# Side-chain replacements in a minibinder against GreA

The target was transcription elongation factor GreA from Anaeromyxobacter sp.

Target sequence: MQRVPMTKGGLVRLKDELRRLKSVERPKIVKEIAEARAHGDLSENAEYHAAKEKQSHIEGRIAQVEHWIASAEVIDVTKHAGDRVVFGATVSLEDAESGDQVTYRIVGELEADLKQGKISVTSPIARALIGRSEGDTVVVRSPGGEKEYEIQSVAFVEEELPTESE

Starting binder sequence: DELPPSGELSPEELLAVIREAKRNGEKFRPFIFFDPETGEPIFLLIRLENNAQYFAEVTEEEAAELRAAAQ

Predicted starting complex, target first:
């Protein structure tokens, strides 16, 4: 079985998604299918066929998330004491050309979300950063060209986790 | 000789790290990824006791050797 690294927050979010898929989405689509059947002619019923397609996507997602949870290896980001960039680090960068600053957290591939500043450990920028320290300059090559960054800070911060419904 | 705390290694250097960790009874976890642009394998090793992390771009054969050594 192929193992994948994951932050603690990432695993919690996957487990929450699985619970929602099983307790909300799956029953909802079953109900929608039953309602579409009640309208009669199934062979030409666009609502029924759309609902069956959505059901297939929901079941596929459930299977996929179950696989990811089983494959996950949580890496405790709070145990690290050093100043080098590694999996789980939060890294502040300065673009050498523009002076613009950006902050990324290096996470597992399944947790990546650029809108939240989470970059996959497999990404070119994360690989260029791993092993480096504050003050180092890195060059990141991508299909869009080369960018040069200076590492401003490296920190290991446990992400605050949402609590279940109260 | 001593390896760096974290960073990129050659496949041979990474194999040496795995063998040393096993010899010392250290806990570690191996991971294999594929470069999203090239499709080539990348081996990542995390030593759990100090979160030291190493990666290497590898061939499929090298990845299999490293995984076997990590067992």
């Amino acid at each position: 079985m192929q193992r994948v690294p994951m932050t603690k927050g990432g695993l919690v979010r996957l487990k929450d998604e699985l619970r929602r898929l099983k307790s909300v989405e799956r029953p909802k689509i079953v109900k929608e299918i039953a309602e579409a059947r009640a309208h009669g002619d199934l062979s030409e019923n666009a609502e029924y066929h759309a609902a069956k397609e959505k059901q297939s996507h929901i079941e596929g997602r459930i299977a996929q998330v179950e696989h990811w949870i089983a494959s996950a290896e949580v890496i405790d980001v709070t145990k690290h004491a050093g100043d080098r960039v590694v999996f789980g680090a939060t890294v502040s960068l300065e673009d050498a050309e523009s002076g613009d600053q950006v902050t990324y957290r290096i996470v597992g591939e399944l947790e990546a979300d650029l809108k939240q500043g989470k970059i996959s450990v497999t990404s070119p920028i994360a690989r260029a950063l791993i092993g480096r320290s504050e003050g180092d300059t890195v060059v990141v090559r991508s299909p869009g060209g080369e960018k040069e960054y200076e590492i401003q800070s490296v920190a290991f911060v446990e992400e605050e986790l949402p609590t279940e419904s109260e | 000789d001593e390896l760096p705390p974290s960073g990129e290694l050659s496949p041979e250097e990474l194999l040496a790290v795995i063998r040393e960790a096993k010899r010392n009874g250290e806990k570690f976890r191996p991971f294999i990824f594929f470069d999203p642009e090239t499709g080539e394998p990348i081996f990542l090793l995390i030593r759990l006791e100090n979160n030291a992390q190493y990666f290497a771009e590898v061939t499929e054969e090298e990845a299999a050797e490293l995984r076997a050594a990590a067992q």

All structures and outcomes described here were predicted by computation, not measured.

## Step 1: Phe31Lys

Phe31Lys, in the binder's first strand, ranked far worse than the starting design, which remained the baseline. The phenylalanine had rested against target Arg3, Val4, Pro5, Glu73 and Ile75, whereas the lysine variant could not be placed reliably on GreA. A flexible, charged side chain was probably a poor substitute for a broad ring covering nonpolar surface.

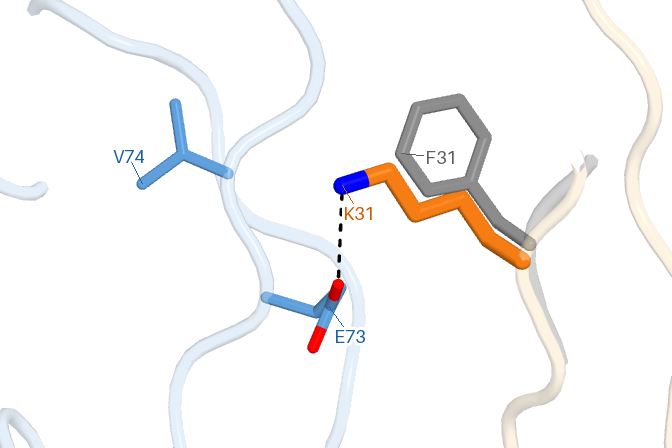
Phe31Lys near target Glu73 and Val74, with the old binder laid onto the new pose, the old side chain gray, the new one orange and target residues blue. These views use one predicted model apiece and draw its polar contacts as dashes; some don't hold up in repeat predictions, and the text doesn't count them.

## Step 2: Gln53Leu

With Gln53Leu in the third strand, the design ranked far worse. Glutamine had contacted target Val86 and Phe87 and hydrogen-bonded to the Phe87 backbone; leucine gave no dependable model of the complex. A branched hydrocarbon cannot pair with backbone groups, so this site may have preferred a polar residue.

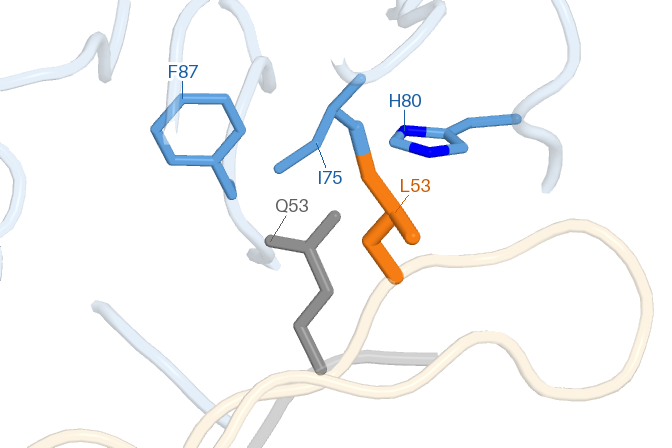
Gln53Leu near target Ile75, His80 and Phe87, with the old binder laid onto the new pose.

## Step 3: Ala52Asp

Ala52Asp, also in the third strand, ranked better and became the baseline. Neither residue kept a consistent contact with GreA, so direct contacts did not explain the gain. Longer-range attraction to positive target residues was one possibility.

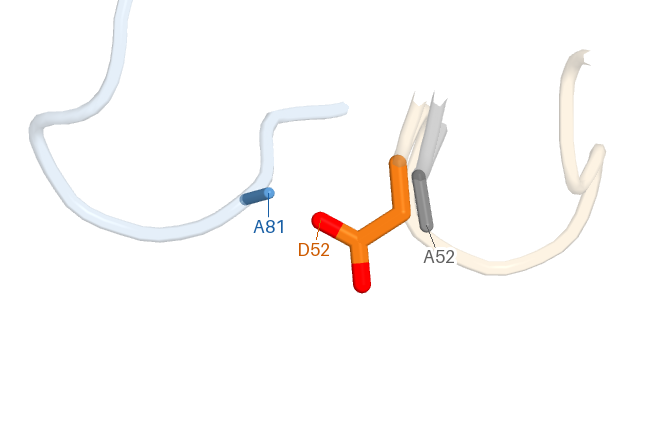
Ala52Asp shown with target Ala81.

## Step 4: Ile42Asp, Asn51Gly and Asp52Asn

Together, Ile42Asp, Asn51Gly and Asp52Asn ranked worse and were not kept. In the second strand, Asp42 formed a salt bridge with target Arg127, where isoleucine had packed, but binder Asp35 lost its own bridge to that arginine. Gly51 only grazed target His80, giving up asparagine's packing on His80 and Val86 and its hydrogen bond to the Phe87 backbone. Position 52 lost its charge and still made no lasting contact. The binder also shifted, and no single replacement could be blamed.

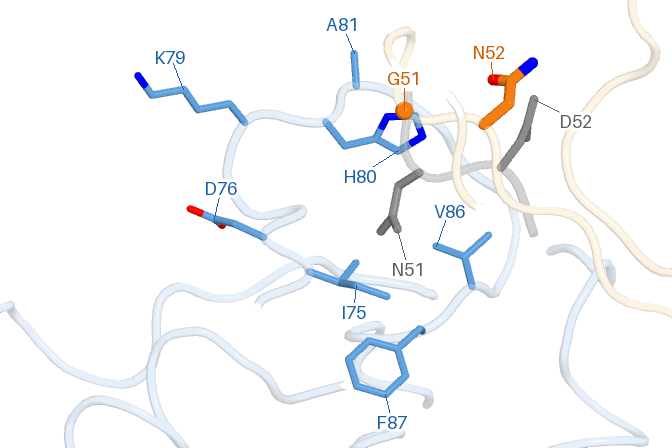
Asn51Gly and Asp52Asn near target His80, Ala81, Val86 and Phe87.

## Step 5: Gly7His

The loop replacement Gly7His ranked worse than the baseline. Histidine pressed against target Ile130 and Gly131, which glycine had only brushed. The binder moved, bringing its Leu3 and Pro4 onto target Arg132 while its Pro5 left target Arg84. The added bulk, or the loss of glycine's flexibility, may have cost more than the new packing returned.

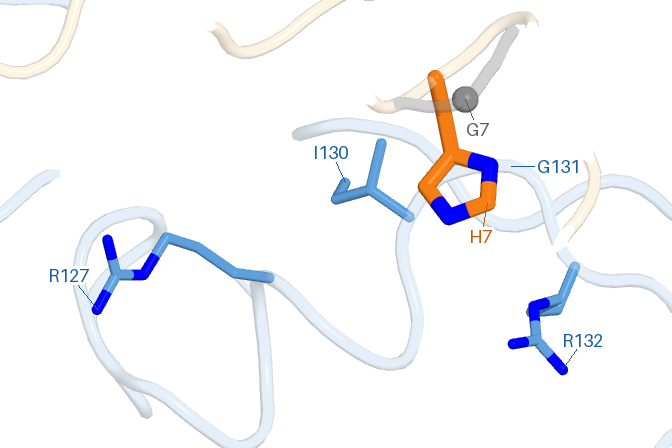
Gly7His beside target Arg127, Ile130, Gly131 and Arg132.

## Step 6: Pro5Thr

Pro5Thr, in the same binder loop, ranked worse. Threonine lay against target Arg84 as proline had, and the binder even gained contacts with target His80 and Val121, so the contacts did not account for the decline. Proline's ring restricts the backbone and may have helped hold the loop in shape.

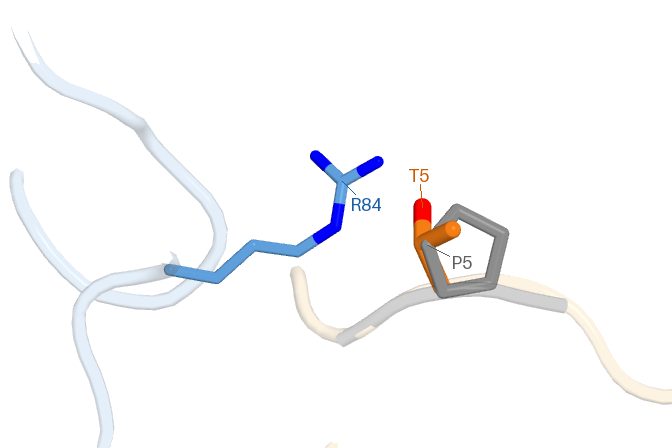
Binder replacement Pro5Thr beside target Arg84.

## Step 7: Ile42Leu, Asp52Ala and Phe55Leu

Combining Ile42Leu, Asp52Ala and Phe55Leu left the ranking about the same, and the baseline stood. Leu42 kept the contact with target Arg127 and added Thr122, while Leu55, in the third strand, met target Arg127 and Ile130 as phenylalanine had. Binder Asp35 lost its salt bridge to Arg127. Because Ala52 undid the gain of step 3, the leucines may have compensated, although their effects were not separated.

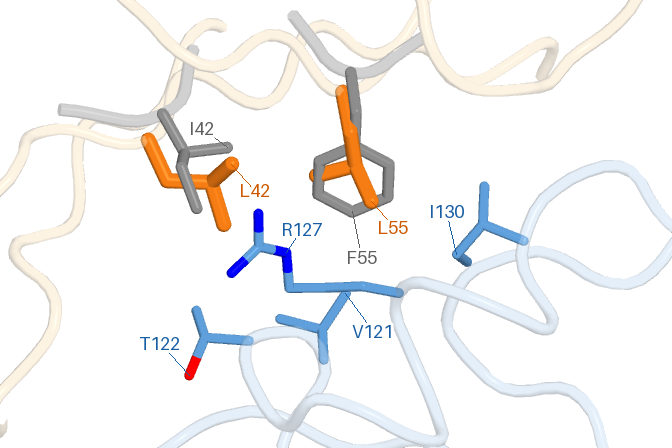
Phe55Leu and Ile42Leu with target Val121, Thr122, Arg127 and Ile130.

## Step 8: Ser6Met

The design carrying Ser6Met ranked worse. This loop serine had skimmed target Val86 and Gly131, and the longer methionine packed against both and against Arg84. However, binder Pro5 left target Arg84, binder Ile42 left target Arg127, and binder Ile32 lost its backbone hydrogen bond to target Gln2. Making room for methionine apparently disturbed other parts of the interface.

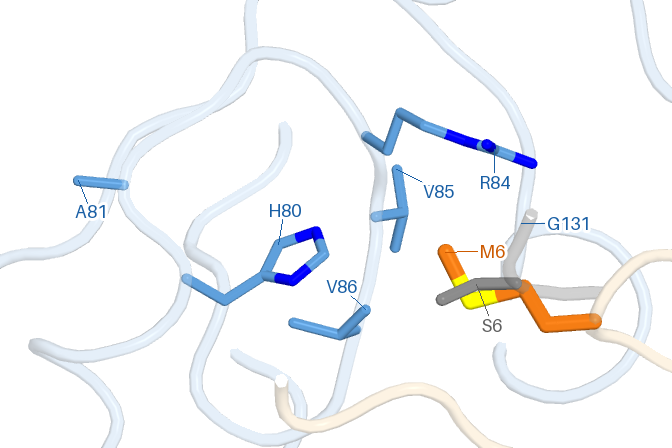
Ser6Met near target Arg84, Val86 and Gly131.

## Step 9: Ser6Trp, Ile46Leu and Glu49Tyr

Ser6Trp, Ile46Leu and Glu49Tyr, made together, ranked far worse. In the baseline, second-strand Ile46 had packed against target Ile75, while loop residues Ser6 and Glu49 had only light contacts, the latter with target Lys79. The variant had no trustworthy placement. Crowding by tryptophan would fit the methionine result, but either of the other replacements could have contributed.

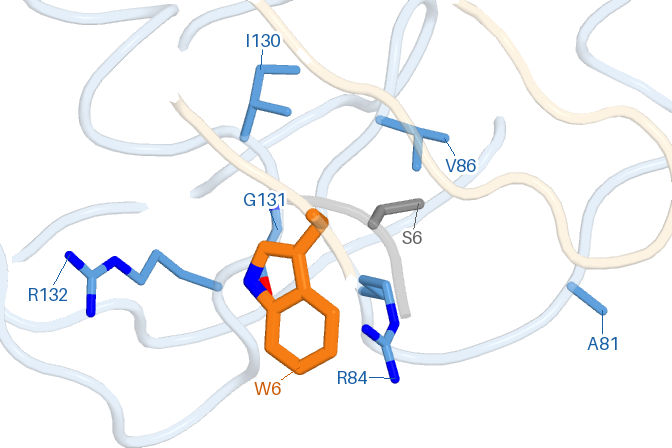
Ser6Trp shown with target Arg84, Val86, Ile130 and Gly131.

## Step 10: Asn51Gly

On its own, Asn51Gly ranked better and joined Asp52 in the baseline. Asparagine's packing on target His80 and Val86 and its hydrogen bond to the Phe87 backbone gave way to faint contacts with Val77 and Val86. In exchange, binder Asp52 formed a salt bridge with target Arg84, and binder Asn50 made a backbone hydrogen bond to the same residue.

Glycine probably let this end of the strand adjust so that its neighbours could reach the target. In step 4 it had been paired with Asn52, which could not form that salt bridge.

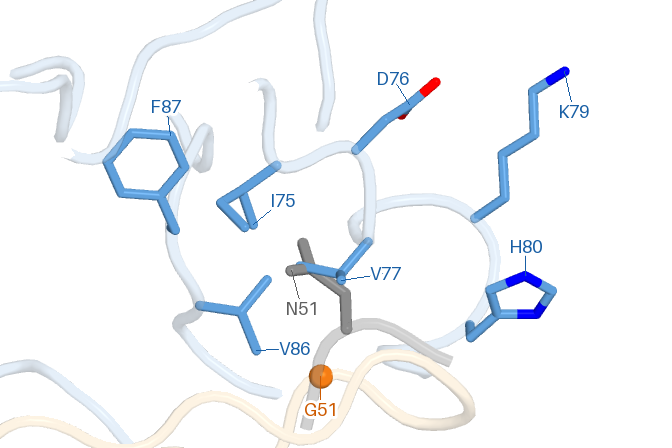
Asn51Gly among target Val77, His80, Val86 and Phe87.

## Step 11: Phe31Val

Phe31Val ranked far worse than the new baseline. Without the ring that had spanned target Arg3, Val4, Pro5, Glu73 and Ile75, the binder's position became uncertain. Valine is nonpolar but short, so this result and the lysine result together suggested that the site needed size and shape as well as hydrophobicity.

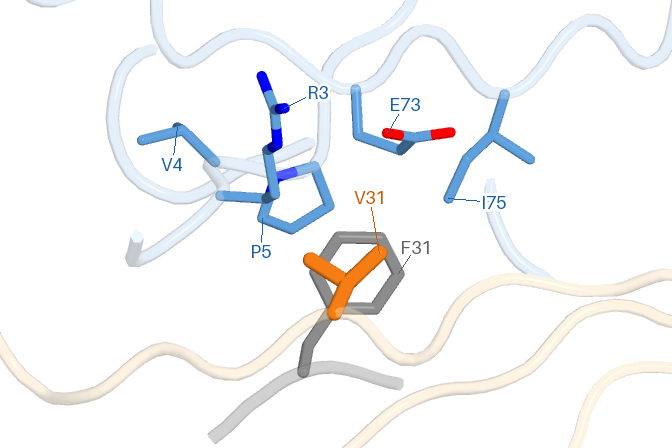
Phe31Val with target Arg3, Val4, Pro5, Glu73 and Ile75.

## Step 12: Arg47Val

In the second strand, Arg47Val ranked far worse, leaving the baseline unchanged. Arginine had scarcely reached target Val77, whereas valine settled against Ile75. The binder shifted: its Phe33 gained target Pro5 and Glu109, but its Arg29 lost packing on target Glu73 and Ile75, and its Phe31 lost target Arg3. With the rest of the sequence unchanged, the new nonpolar contact seemingly did not repay those losses.

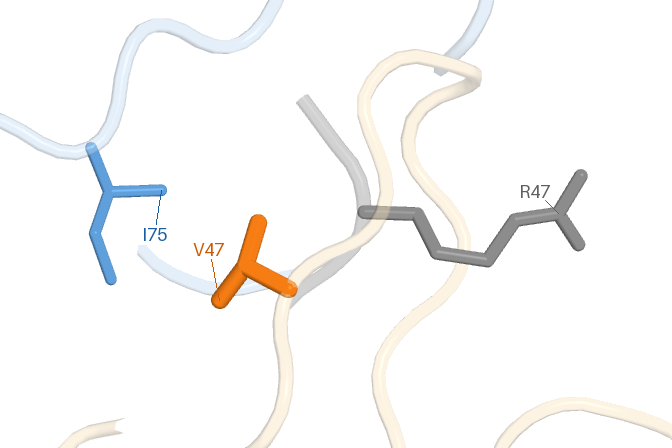
Arg47Val beside target Ile75.

## Step 13: Gly51Asp

Gly51Asp ranked worse, so glycine stayed. Aspartate packed against target His80 and Ala81 and hydrogen-bonded to the backbone of Ala81 and Gly82, but binder Asn50 and Asp52 lost their links to target Arg84. As with asparagine, a side chain here appeared to gain its own contacts at its neighbours' expense.

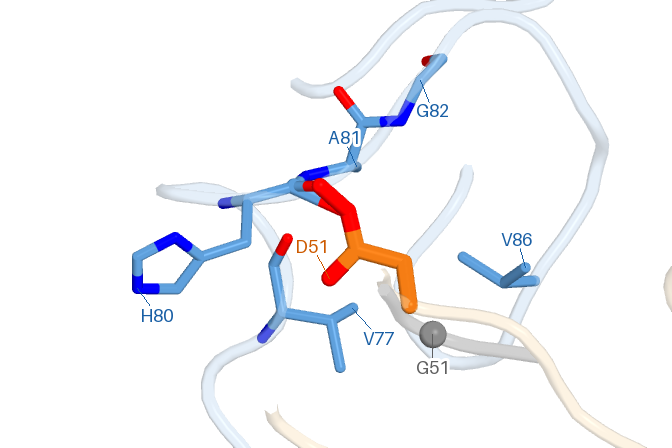
Gly51Asp near target His80, Ala81 and Gly82.

## Step 14: Arg47Val, Gln53Ser and Glu65Arg

The combination of Arg47Val, Gln53Ser and Glu65Arg ranked about level with the baseline and was not adopted. Val47 again met target Ile75 in a shifted pose. In the baseline, Gln53 had lain against target Phe87 and Ile130 without its original hydrogen bond; the shorter serine restored that bond to the Phe87 backbone and contacted Val86.

The added replacements thus offset the penalty of Val47 alone. Serine was the likelier cause, since position 65, in the binder's second helix, had no persistent target contact before or after.

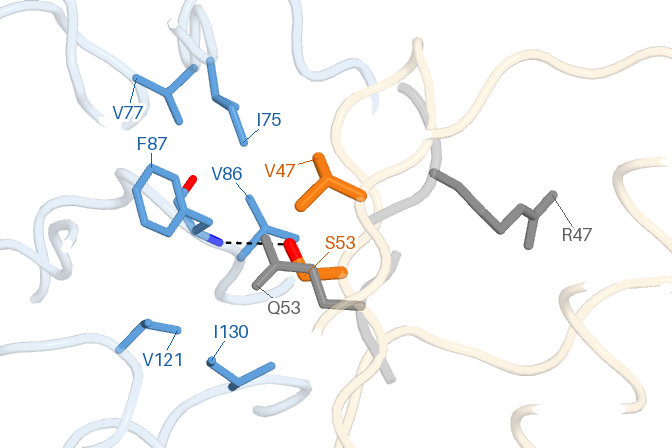
Gln53Ser and Arg47Val with target Ile75, Val77, Val86 and Phe87.

## Step 15: Arg47Val, Gln53Ser and Phe55Ile

With Arg47Val, Gln53Ser and Phe55Ile, the design ranked far better and became the baseline. Val47 and Ser53 made the same contacts as in step 14. Where Phe55 had rested on target Arg127 and Ile130, isoleucine fitted against Val121, Thr122 and Arg127. The binder shifted, bringing its Pro5 back to target Arg84 and its Glu8 to target Arg127.

The compact, branched isoleucine may have suited the shifted pose better than a ring did. It was never tried alone, however, and this variant also differed from step 14 by keeping Glu65, so the gain belonged to the combination.

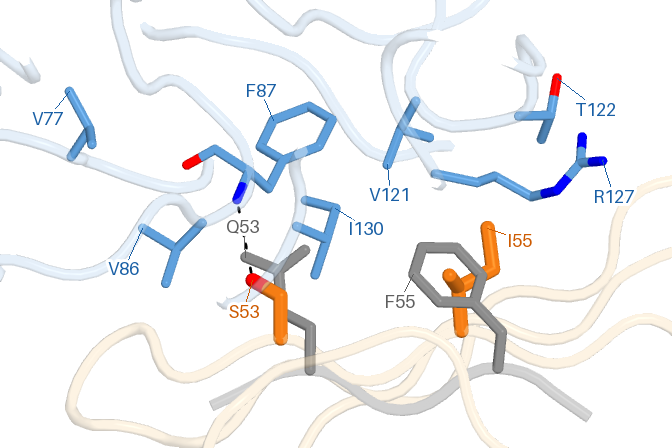
Gln53Ser and Phe55Ile with target Val86, Phe87, Val121, Thr122 and Arg127.

## The final design

The design from step 15 was the best overall, ranking far better than the start with a confidently predicted interface. It carried Arg47Val, Asn51Gly, Ala52Asp, Gln53Ser and Phe55Ile.

Final binder sequence: DELPPSGELSPEELLAVIREAKRNGEKFRPFIFFDPETGEPIFLLIVLENGDSYIAEVTEEEAAELRAAAQ

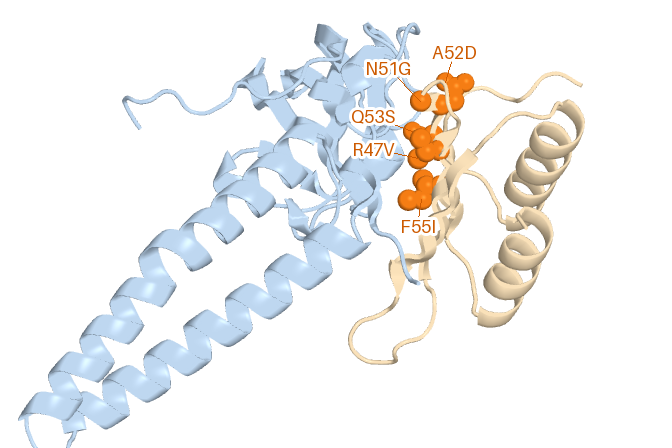
The final complex, with the target pale blue, the binder pale orange and side chains that differ from the start as orange spheres.

## What GreA wanted from a binder

The predictions favored a nonpolar face built on the binder's strands. A large aromatic residue at position 31 covered the target patch around Val4, Pro5 and Ile75. Binder Phe33, Phe43, Leu45 and Ile55 together covered target Val121, Thr122 and Arg127. Polar contacts completed the modelled interface: binder Ser53 and Arg29 hydrogen-bonded to the target backbone at Phe87 and Val74, respectively, and binder Glu8 formed a salt bridge with target Arg127.

The rankings also favored glycine at binder position 51 and aspartate at 52, while valine at 47 was part of an improvement only alongside a small polar residue at 53 and isoleucine at 55. They argued against lysine or valine at 31, leucine at 53, bulky residues at 6 or 7, and threonine in place of binder Pro5. Extra contacts at one position often accompanied a worse rank, so the predictions favored side chains that let the rest of the interface fit.